A binder for this site had to satisfy two kinds of chemistry at once. The target, a DUF1508 domain-containing protein from Leptospira, presented a strand edge with backbone groups available for hydrogen bonding, and beside it a helix bearing both greasy and charged side chains. The binder was a nanobody.

Target sequence: MKQYKSCLGVSELSNWKFFYKETSNGIYHFLGLRNSGNEVSYHGEGYDEVLSKCIEFAKIVEKNIQNI

Starting nanobody: QVQLQESGGGLVAAGGSLRLSCAASGNTSTIVATGWYRQAPGKERELVASILILGDTYYADSVKGRFTISRDNAKNTVYLAMASLKPEDTAVYYCAAKRLARRVELSPKNNEYDYWGQGTQVTVSS

The predicted pose of the binder on its target:
């Protein structure tokens, strides 16, 4: 968590917090943490696009939480 | 668990085409990524193409423009359409799938896969 920054302005998924870092090659690494301890990570180019995909991935986890 | 079965390999002349299939069975609703790898004799296994649950795809530079990965969710099957085949495409092709877990990381390129098929041979003659 030391290198991660909080994603401000994310209003979806109140049980989740989102963070990001930028790696040396300009790749954004997004991390979603659920208050229960579940984690999702998604990385790629383009801050807004990757954030949106990380949120959508967290929604998939939420839908399938009983199977995890 | 998840079982993967590849099919569609065989012998084909250079310039020809093949379509590989990766049929998944078992708890397939938890699959979040599928990849195709290949391994030629004496070489390391390499990622050829992948497709993520949200639709992102990746292709190795050596196959871009010639290979296409696609998914049919109704059949729980991922395809690799291979066109303009070259002798250097000769390899055993493996399907791999990543499952949803308590901690899960997805990227277009670099996924750790949990399930592997037994492989299908592709041989491209000159």
């Amino acid at each position: 968590m030391k290198q991660y920054k909080s994603c401000l302005g994310v209003s979806e998924l109140s049980n989740w917090k989102f963070f990001y870092k930028e790696t040396s090659n300009g790749i954004y690494h997004f991390l979603g943490l659920r208050n229960s301890g579940n984690e999702v990570s998604y990385h790629g180019e383009g801050y807004d696009e990757v954030l949106s995909k990380c949120i959508e991935f967290a929604k998939i986890v939420e839908k399938n939480i009983q199977n995890i | 668990q998840v079982q993967l079965q590849e099919s569609g390999g065989g012998l084909v002349a250079a310039g020809g085409s093949l379509r590989l299939s990766c049929a998944a069975s078992g708890n397939t609703s938890t699959i979040v990524a599928t990849g195709w790898y290949r391994q030629a004799p004496g070489k390391e296994r390499e990622l050829v193409a992948s497709i993520l649950i949200l639709g992102d795809t990746y292709y190795a530079d050596s196959v871009k423009g010639r290979f296409t990965i696609s998914r049919d969710n109704a059949k729980n099957t991922v395809y690799l359409a291979m066109a303009s085949l070259k002798p250097e495409d000769t390899a055993v092709y493996y399907c791999a799938a990543k499952r949803l877990a308590r901690r899960v990381e997805l990227s277009p390129k670099n996924n750790e896969y949990d399930y592997w098929g037994q492989g299908t041979q592709v041989t491209v003659s000159s």

Residues are numbered sequentially along each chain, not by an antibody scheme. Structures and outcomes alike came from computation, with no assay behind them.

At the start, the binder's CDR3 loop paired with the target strand at E39 and S41, while CDR2 lay against the target helix from K53 to I60. Every swap was made in the binder, and each design was compared with the baseline, the best design up to that point.

## Design 1: L106F/S107M

In CDR3, L106 touched target Y42 and F57 and shared a backbone hydrogen bond with S41, while S107 hydrogen-bonded to H43. Applied to this binder, L106F/S107M was predicted to be beneficial for binding, and it became the baseline.

F106 kept the backbone bond and lay against V40 and F57, while M107 touched H43 without a hydrogen bond. An aromatic ring plausibly suited the hydrophobic patch between strand and helix, but this design could not separate the two swaps.

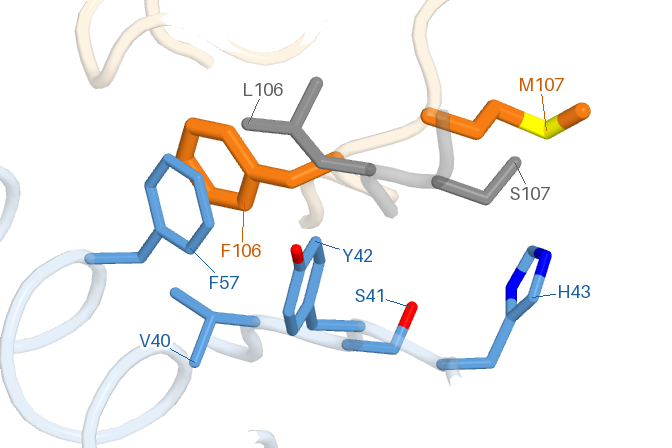
L106F/S107M near target V40, S41, Y42, H43 and F57, with old side chains gray, new ones orange and target residues blue. The close-ups each come from a single predicted structure, whose polar contacts are dashed; some don't hold up in repeat predictions, and the text doesn't count them.

## Design 2: N27L

N27, in CDR1, had no lasting contact with the target. Under N27L, predicted binding was far worse.

L27 found no steady partner either, yet the nanobody docked differently. The contacts did not explain this, though a change in loop shape was one possibility.

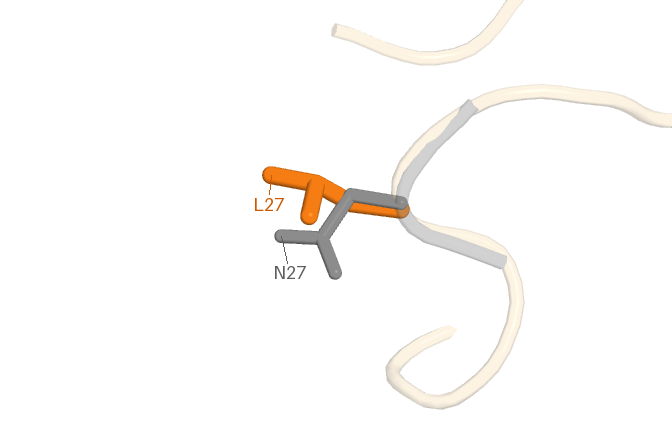
N27L, with the old binder laid onto the new pose and no target residue close enough to draw.

## Design 3: R102G

R102, in CDR3, hydrogen-bonded to the backbone of target S36, touched G37 and N38, and paired backbone to backbone with E39. When R102G was modeled, the complex was strongly destabilized.

No reliable binding arrangement emerged. Glycine has no side chain to reach along the target, and its flexibility may also have loosened the strand pairing.

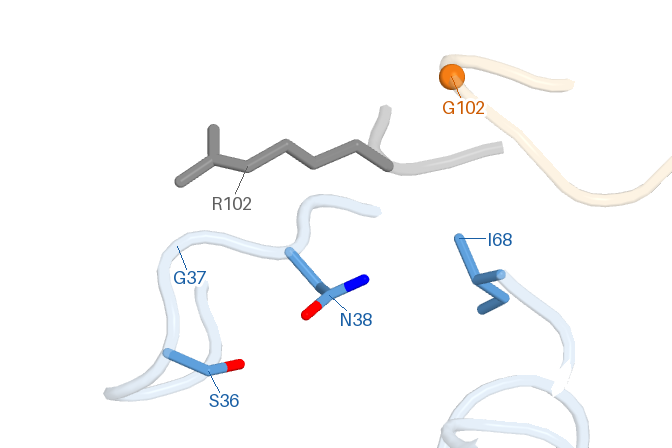
R102G laid onto the earlier pose, near target S36, G37, N38 and I68.

## Design 4: D56W

D56, in CDR2, formed a salt bridge with target K53 and a hydrogen bond with Y42. Applied to this binder, D56W was predicted to be highly detrimental.

W56 rested against K53 and F57, but both polar links were gone, and binder L54 lost touch with K53. Added hydrophobic surface apparently could not replace a carboxylate that served two partners.

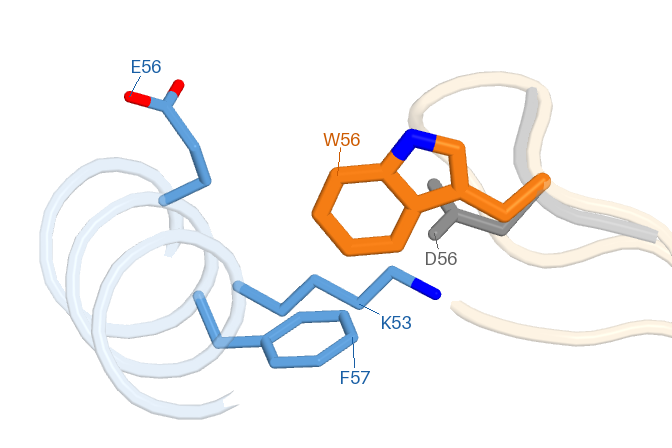
D56W near target K53, E56 and F57, with the old binder laid onto the new pose.

## Design 5: R102T/V104I

Both positions lay in the paired stretch of CDR3, where R102 reached target S36 through E39 and V104 made backbone bonds to E39 and S41. Under R102T/V104I, computed binding was much worse.

The nanobody could not be placed with confidence. Losing the long arginine was a likely cause, as with glycine, although either swap could have contributed.

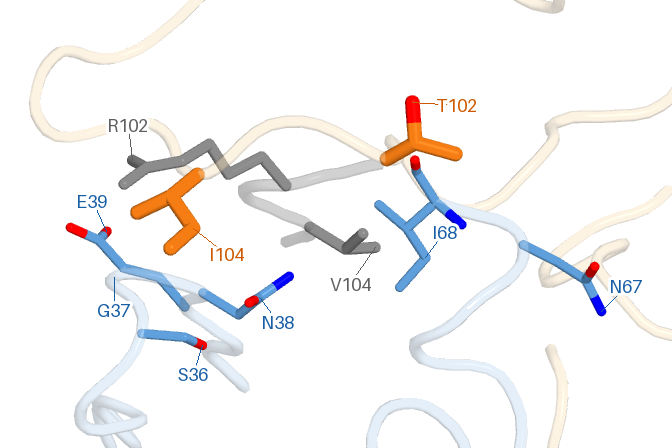
R102T/V104I laid onto the earlier pose, near target S36 through E39, N67 and I68.

## Design 6: F106R

F106, in CDR3, sat against target V40 and F57, with its backbone bonded to S41. When F106R was modeled, the complex was severely destabilized.

The prediction gave no trustworthy pose. Arginine probably brought a charge into a greasy patch that offered little to compensate for burying it.

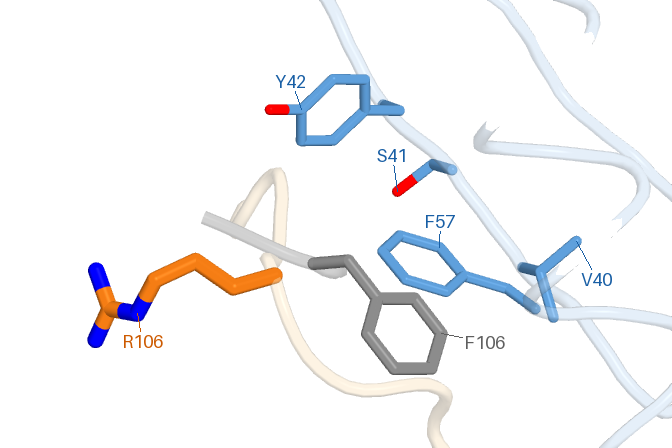
F106R near target V40, S41, Y42 and F57.

## Design 7: L52G/L54N

In CDR2, L52 only grazed target F57, whereas L54 nestled among K53, E56, F57 and I60. Applied to this binder, L52G/L54N was predicted to harm binding greatly.

The docking became uncertain. Polar asparagine seemed a poor substitute for leucine on this helix face, but glycine at 52 could also have unsettled the loop.

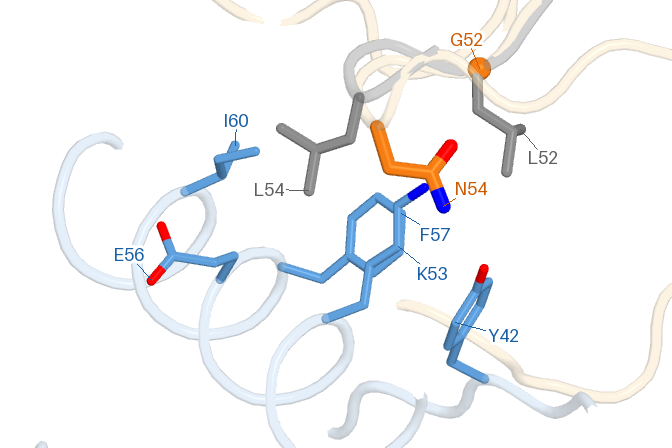
L52G/L54N laid onto the earlier pose, near target Y42, K53, E56, F57 and I60.

## Design 8: R103Y

R103, in CDR3, lay along target E39 and formed a salt bridge with it. Under R103Y, predicted binding fell sharply.

No convincing complex was found. Tyrosine has no positive charge to offer glutamate, so the missing salt bridge was the simplest explanation.

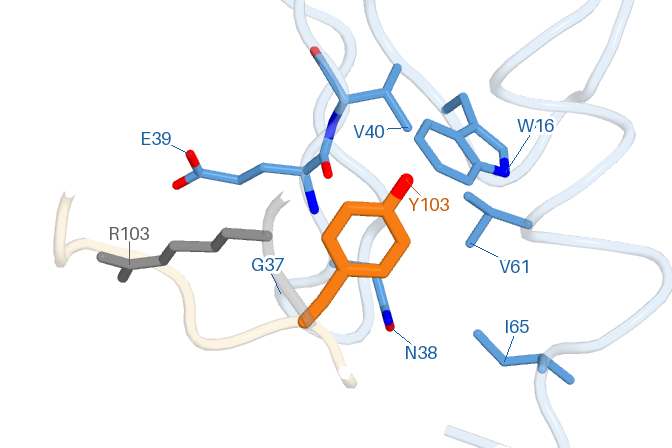
R103Y laid onto the earlier pose, near target W16, G37 through V40, V61 and I65.

## Design 9: R103K/V104S

R103 supplied the salt bridge to target E39, and its neighbor V104 the backbone bonds to E39 and S41. When R103K/V104S was modeled, the complex was greatly destabilized.

The nanobody took a different pose, in which K103 had no consistent partner and S104 hydrogen-bonded to the S41 backbone. Keeping the charge was not enough in this pair. Lysine lacks arginine's forked hydrogen-bonding tip, and serine favors strands less than valine does, so either might have been responsible.

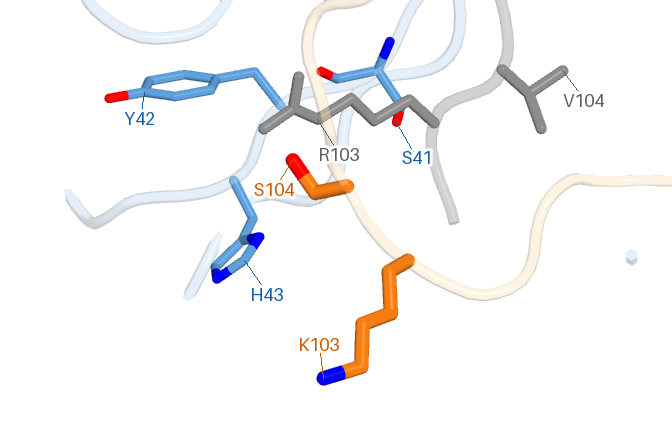
R103K/V104S near target S41, Y42 and H43, with the old binder laid onto the new pose.

## Design 10: V104I

In the baseline, V104 held target E39 and S41 through its backbone. Applied alone to this binder, V104I was predicted to be beneficial, and it was carried forward.

I104 kept the backbone bonds and added contact with V40. Elsewhere, binder E105 gained a hydrogen bond to H43, while binder I53 eased away from the helix. Isoleucine shares valine's strand-favoring branch, and its extra carbon probably improved the fit. This result also pointed to R102T as the likely problem in design 5.

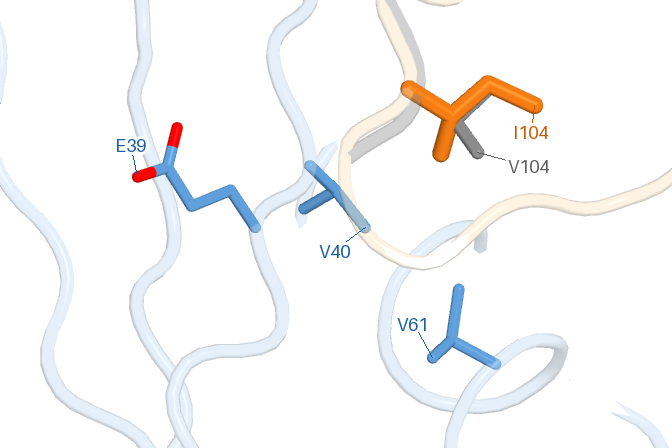
V104I near target E39, V40 and V61.

## Design 11: V32L/I53L

V32 in CDR1 brushed target I60, and I53 in CDR2 lightly touched F57 and I60. Under V32L/I53L, modeled binding was far worse.

No dependable pose remained. Such faint contacts did not account for so large a loss from two conservative swaps, and neither could be singled out.

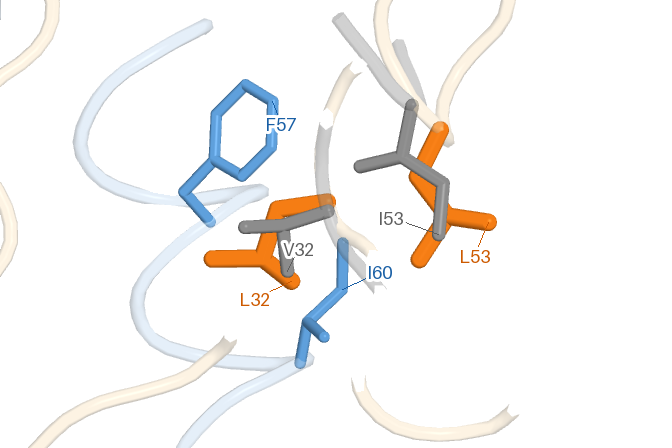
V32L/I53L near target F57 and I60.

## Design 12: V32Y

V32, with its glancing contact to target I60, was here changed alone. When V32Y was modeled, the complex was stabilized, and this design became the baseline.

Y32 itself made no persistent target contact. Binder S29 gained a hydrogen bond to target N64, while I104 lost its contact with V40, E105 its bond to H43, and M107 its contact with H43. The benefit may have come indirectly, through the positioning of CDR1, but the contacts left it largely unexplained.

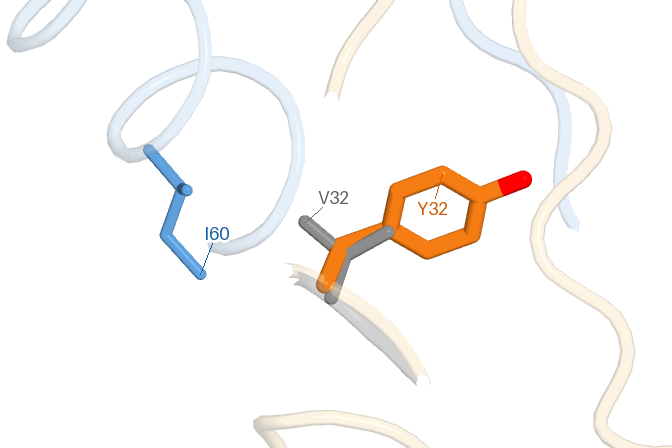
V32Y near target I60.

## Design 13: D56I/E105Q

D56 still linked CDR2 to target Y42 and K53, while E105 in CDR3 only skimmed S41 and H43. Applied to this binder, D56I/E105Q was predicted to be very damaging.

The pose shifted, neither new residue held a steady contact, and L54 again lost K53. Removing the aspartate was the likelier cause, given D56W, though E105Q may have added to the loss.

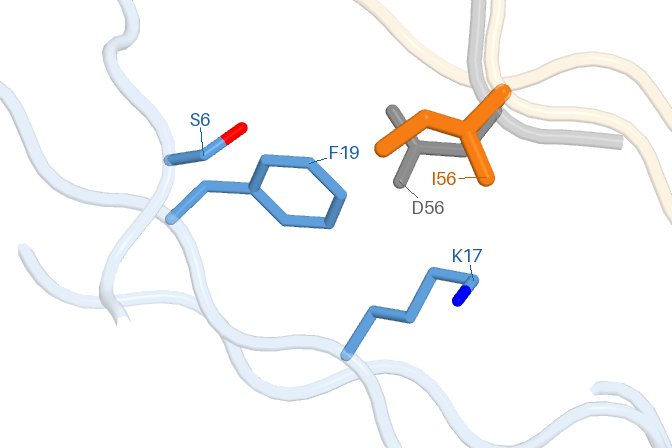
D56I near target S6, K17 and F19, with the old binder laid onto the new pose.

## Design 14: E105S

E105 had only slight contact with S41 and H43 on the target strand. Under E105S, predicted binding was worse.

S105 just grazed S41, and binder M107 regained contact with H43. The longer glutamate may have offered a weak polar attraction to H43 that serine could not reach.

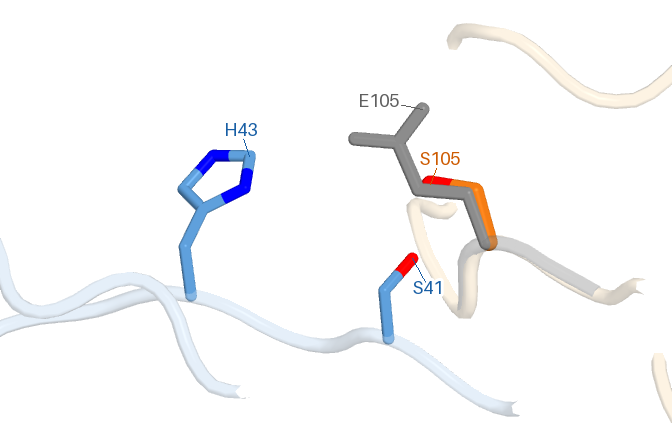
E105S near target S41 and H43.

## Design 15: F106L

This swap restored the original leucine where F106 lay against target V40 and F57. When F106L was modeled, the complex was strongly destabilized.

L106 touched V40, Y42 and F57 and kept the backbone bond to S41, while binder Y32 and I53 gained contact with F57. However, the hydrogen bonds from S29 to N64 and from D56 to Y42 disappeared. The ring probably filled the patch in a way that supported the wider interface, which leucine's additional contacts could not match. This isolated the value of F106, at least in this baseline.

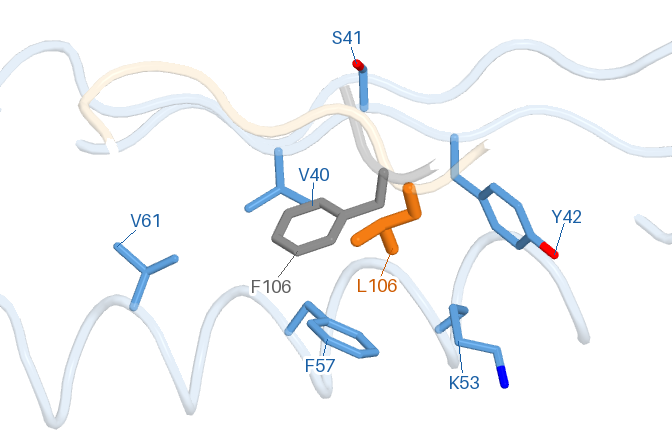
F106L near target V40, S41, Y42, K53, F57 and V61.

## Design 16: I53V

I53, in CDR2, made only glancing contact with target F57 and I60. Applied to this binder, I53V was predicted to be roughly neutral, so the baseline kept isoleucine.

V53 settled against F57. Valine preserves the branch next to the backbone, and the carbon it lacks apparently mattered little.

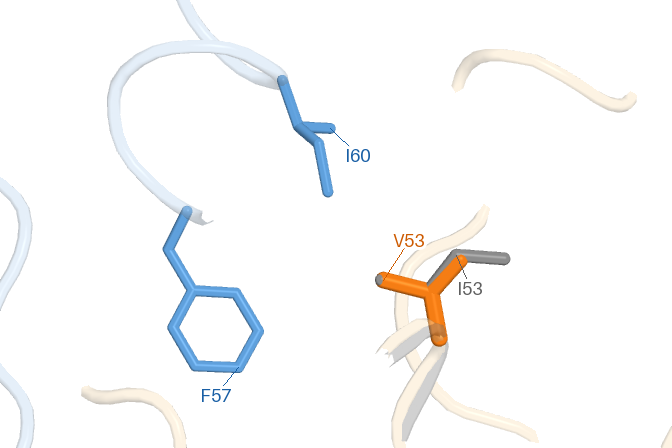
I53V near target F57 and I60.

## Design 17: R102N

In this baseline, R102 touched target G37 and shared a backbone bond with E39. Under R102N, computed binding was much worse.

N102 retained that bond and added one to N38, but binder S29 lost its bond to N64 and L100 lost contact with I68. Together with the glycine and threonine designs, this suggested that arginine's length or charge mattered more than a new local hydrogen bond.

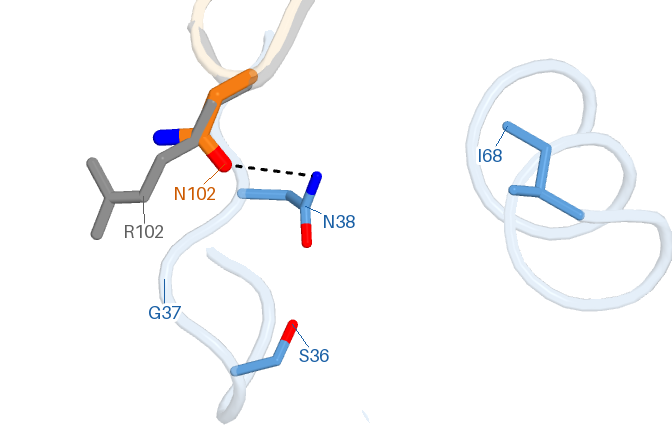
R102N near target S36, G37, N38 and I68.

## What the target wanted

The best design overall was design 12, carrying V32Y/V104I/L106F/S107M. It was predicted to bind far better than the starting nanobody, with a confidently modeled interface.

Final nanobody: QVQLQESGGGLVAAGGSLRLSCAASGNTSTIYATGWYRQAPGKERELVASILILGDTYYADSVKGRFTISRDNAKNTVYLAMASLKPEDTAVYYCAAKRLARRIEFMPKNNEYDYWGQGTQVTVSS

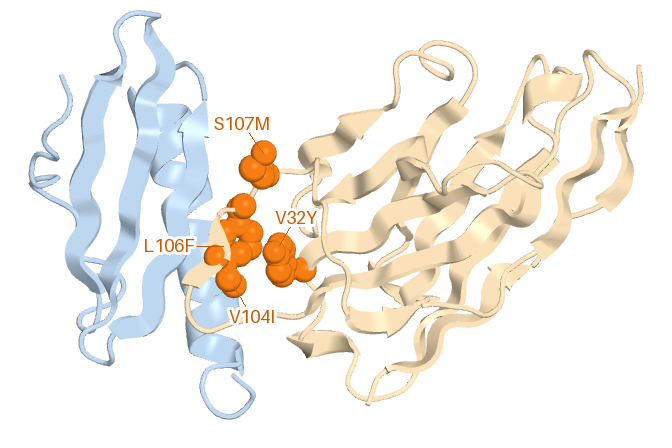
The final complex, with the target pale blue, the binder pale orange and side chains that differ from the start as orange spheres.

Along the target strand, the predictions favored a CDR3 that paired its backbone with E39 and S41 through binder positions 102, 104 and 106. They preferred arginine at 102 beside G37, arginine at 103 for the salt bridge to E39, and isoleucine over valine at 104. At 106 they favored phenylalanine against V40 and F57, and at 105 glutamate over serine.

Around the helix, they favored keeping aspartate at binder position 56 to engage target K53 and Y42, and hydrophobic L54 against F57 and I60, although L54 was never changed alone. Binder L100 and S29 completed the interface near target N64, but neither was varied. Tyrosine was preferred at 32 despite lacking a steady contact, position 53 accepted isoleucine or valine, and the separate worth of M107 remained unknown.

The predictions argued against shortening R102, giving up either salt bridge, or putting a charge or a smaller leucine at 106. They also discouraged treating residues with little or no target contact as free to change, since N27L and V32L/I53L both brought large predicted losses.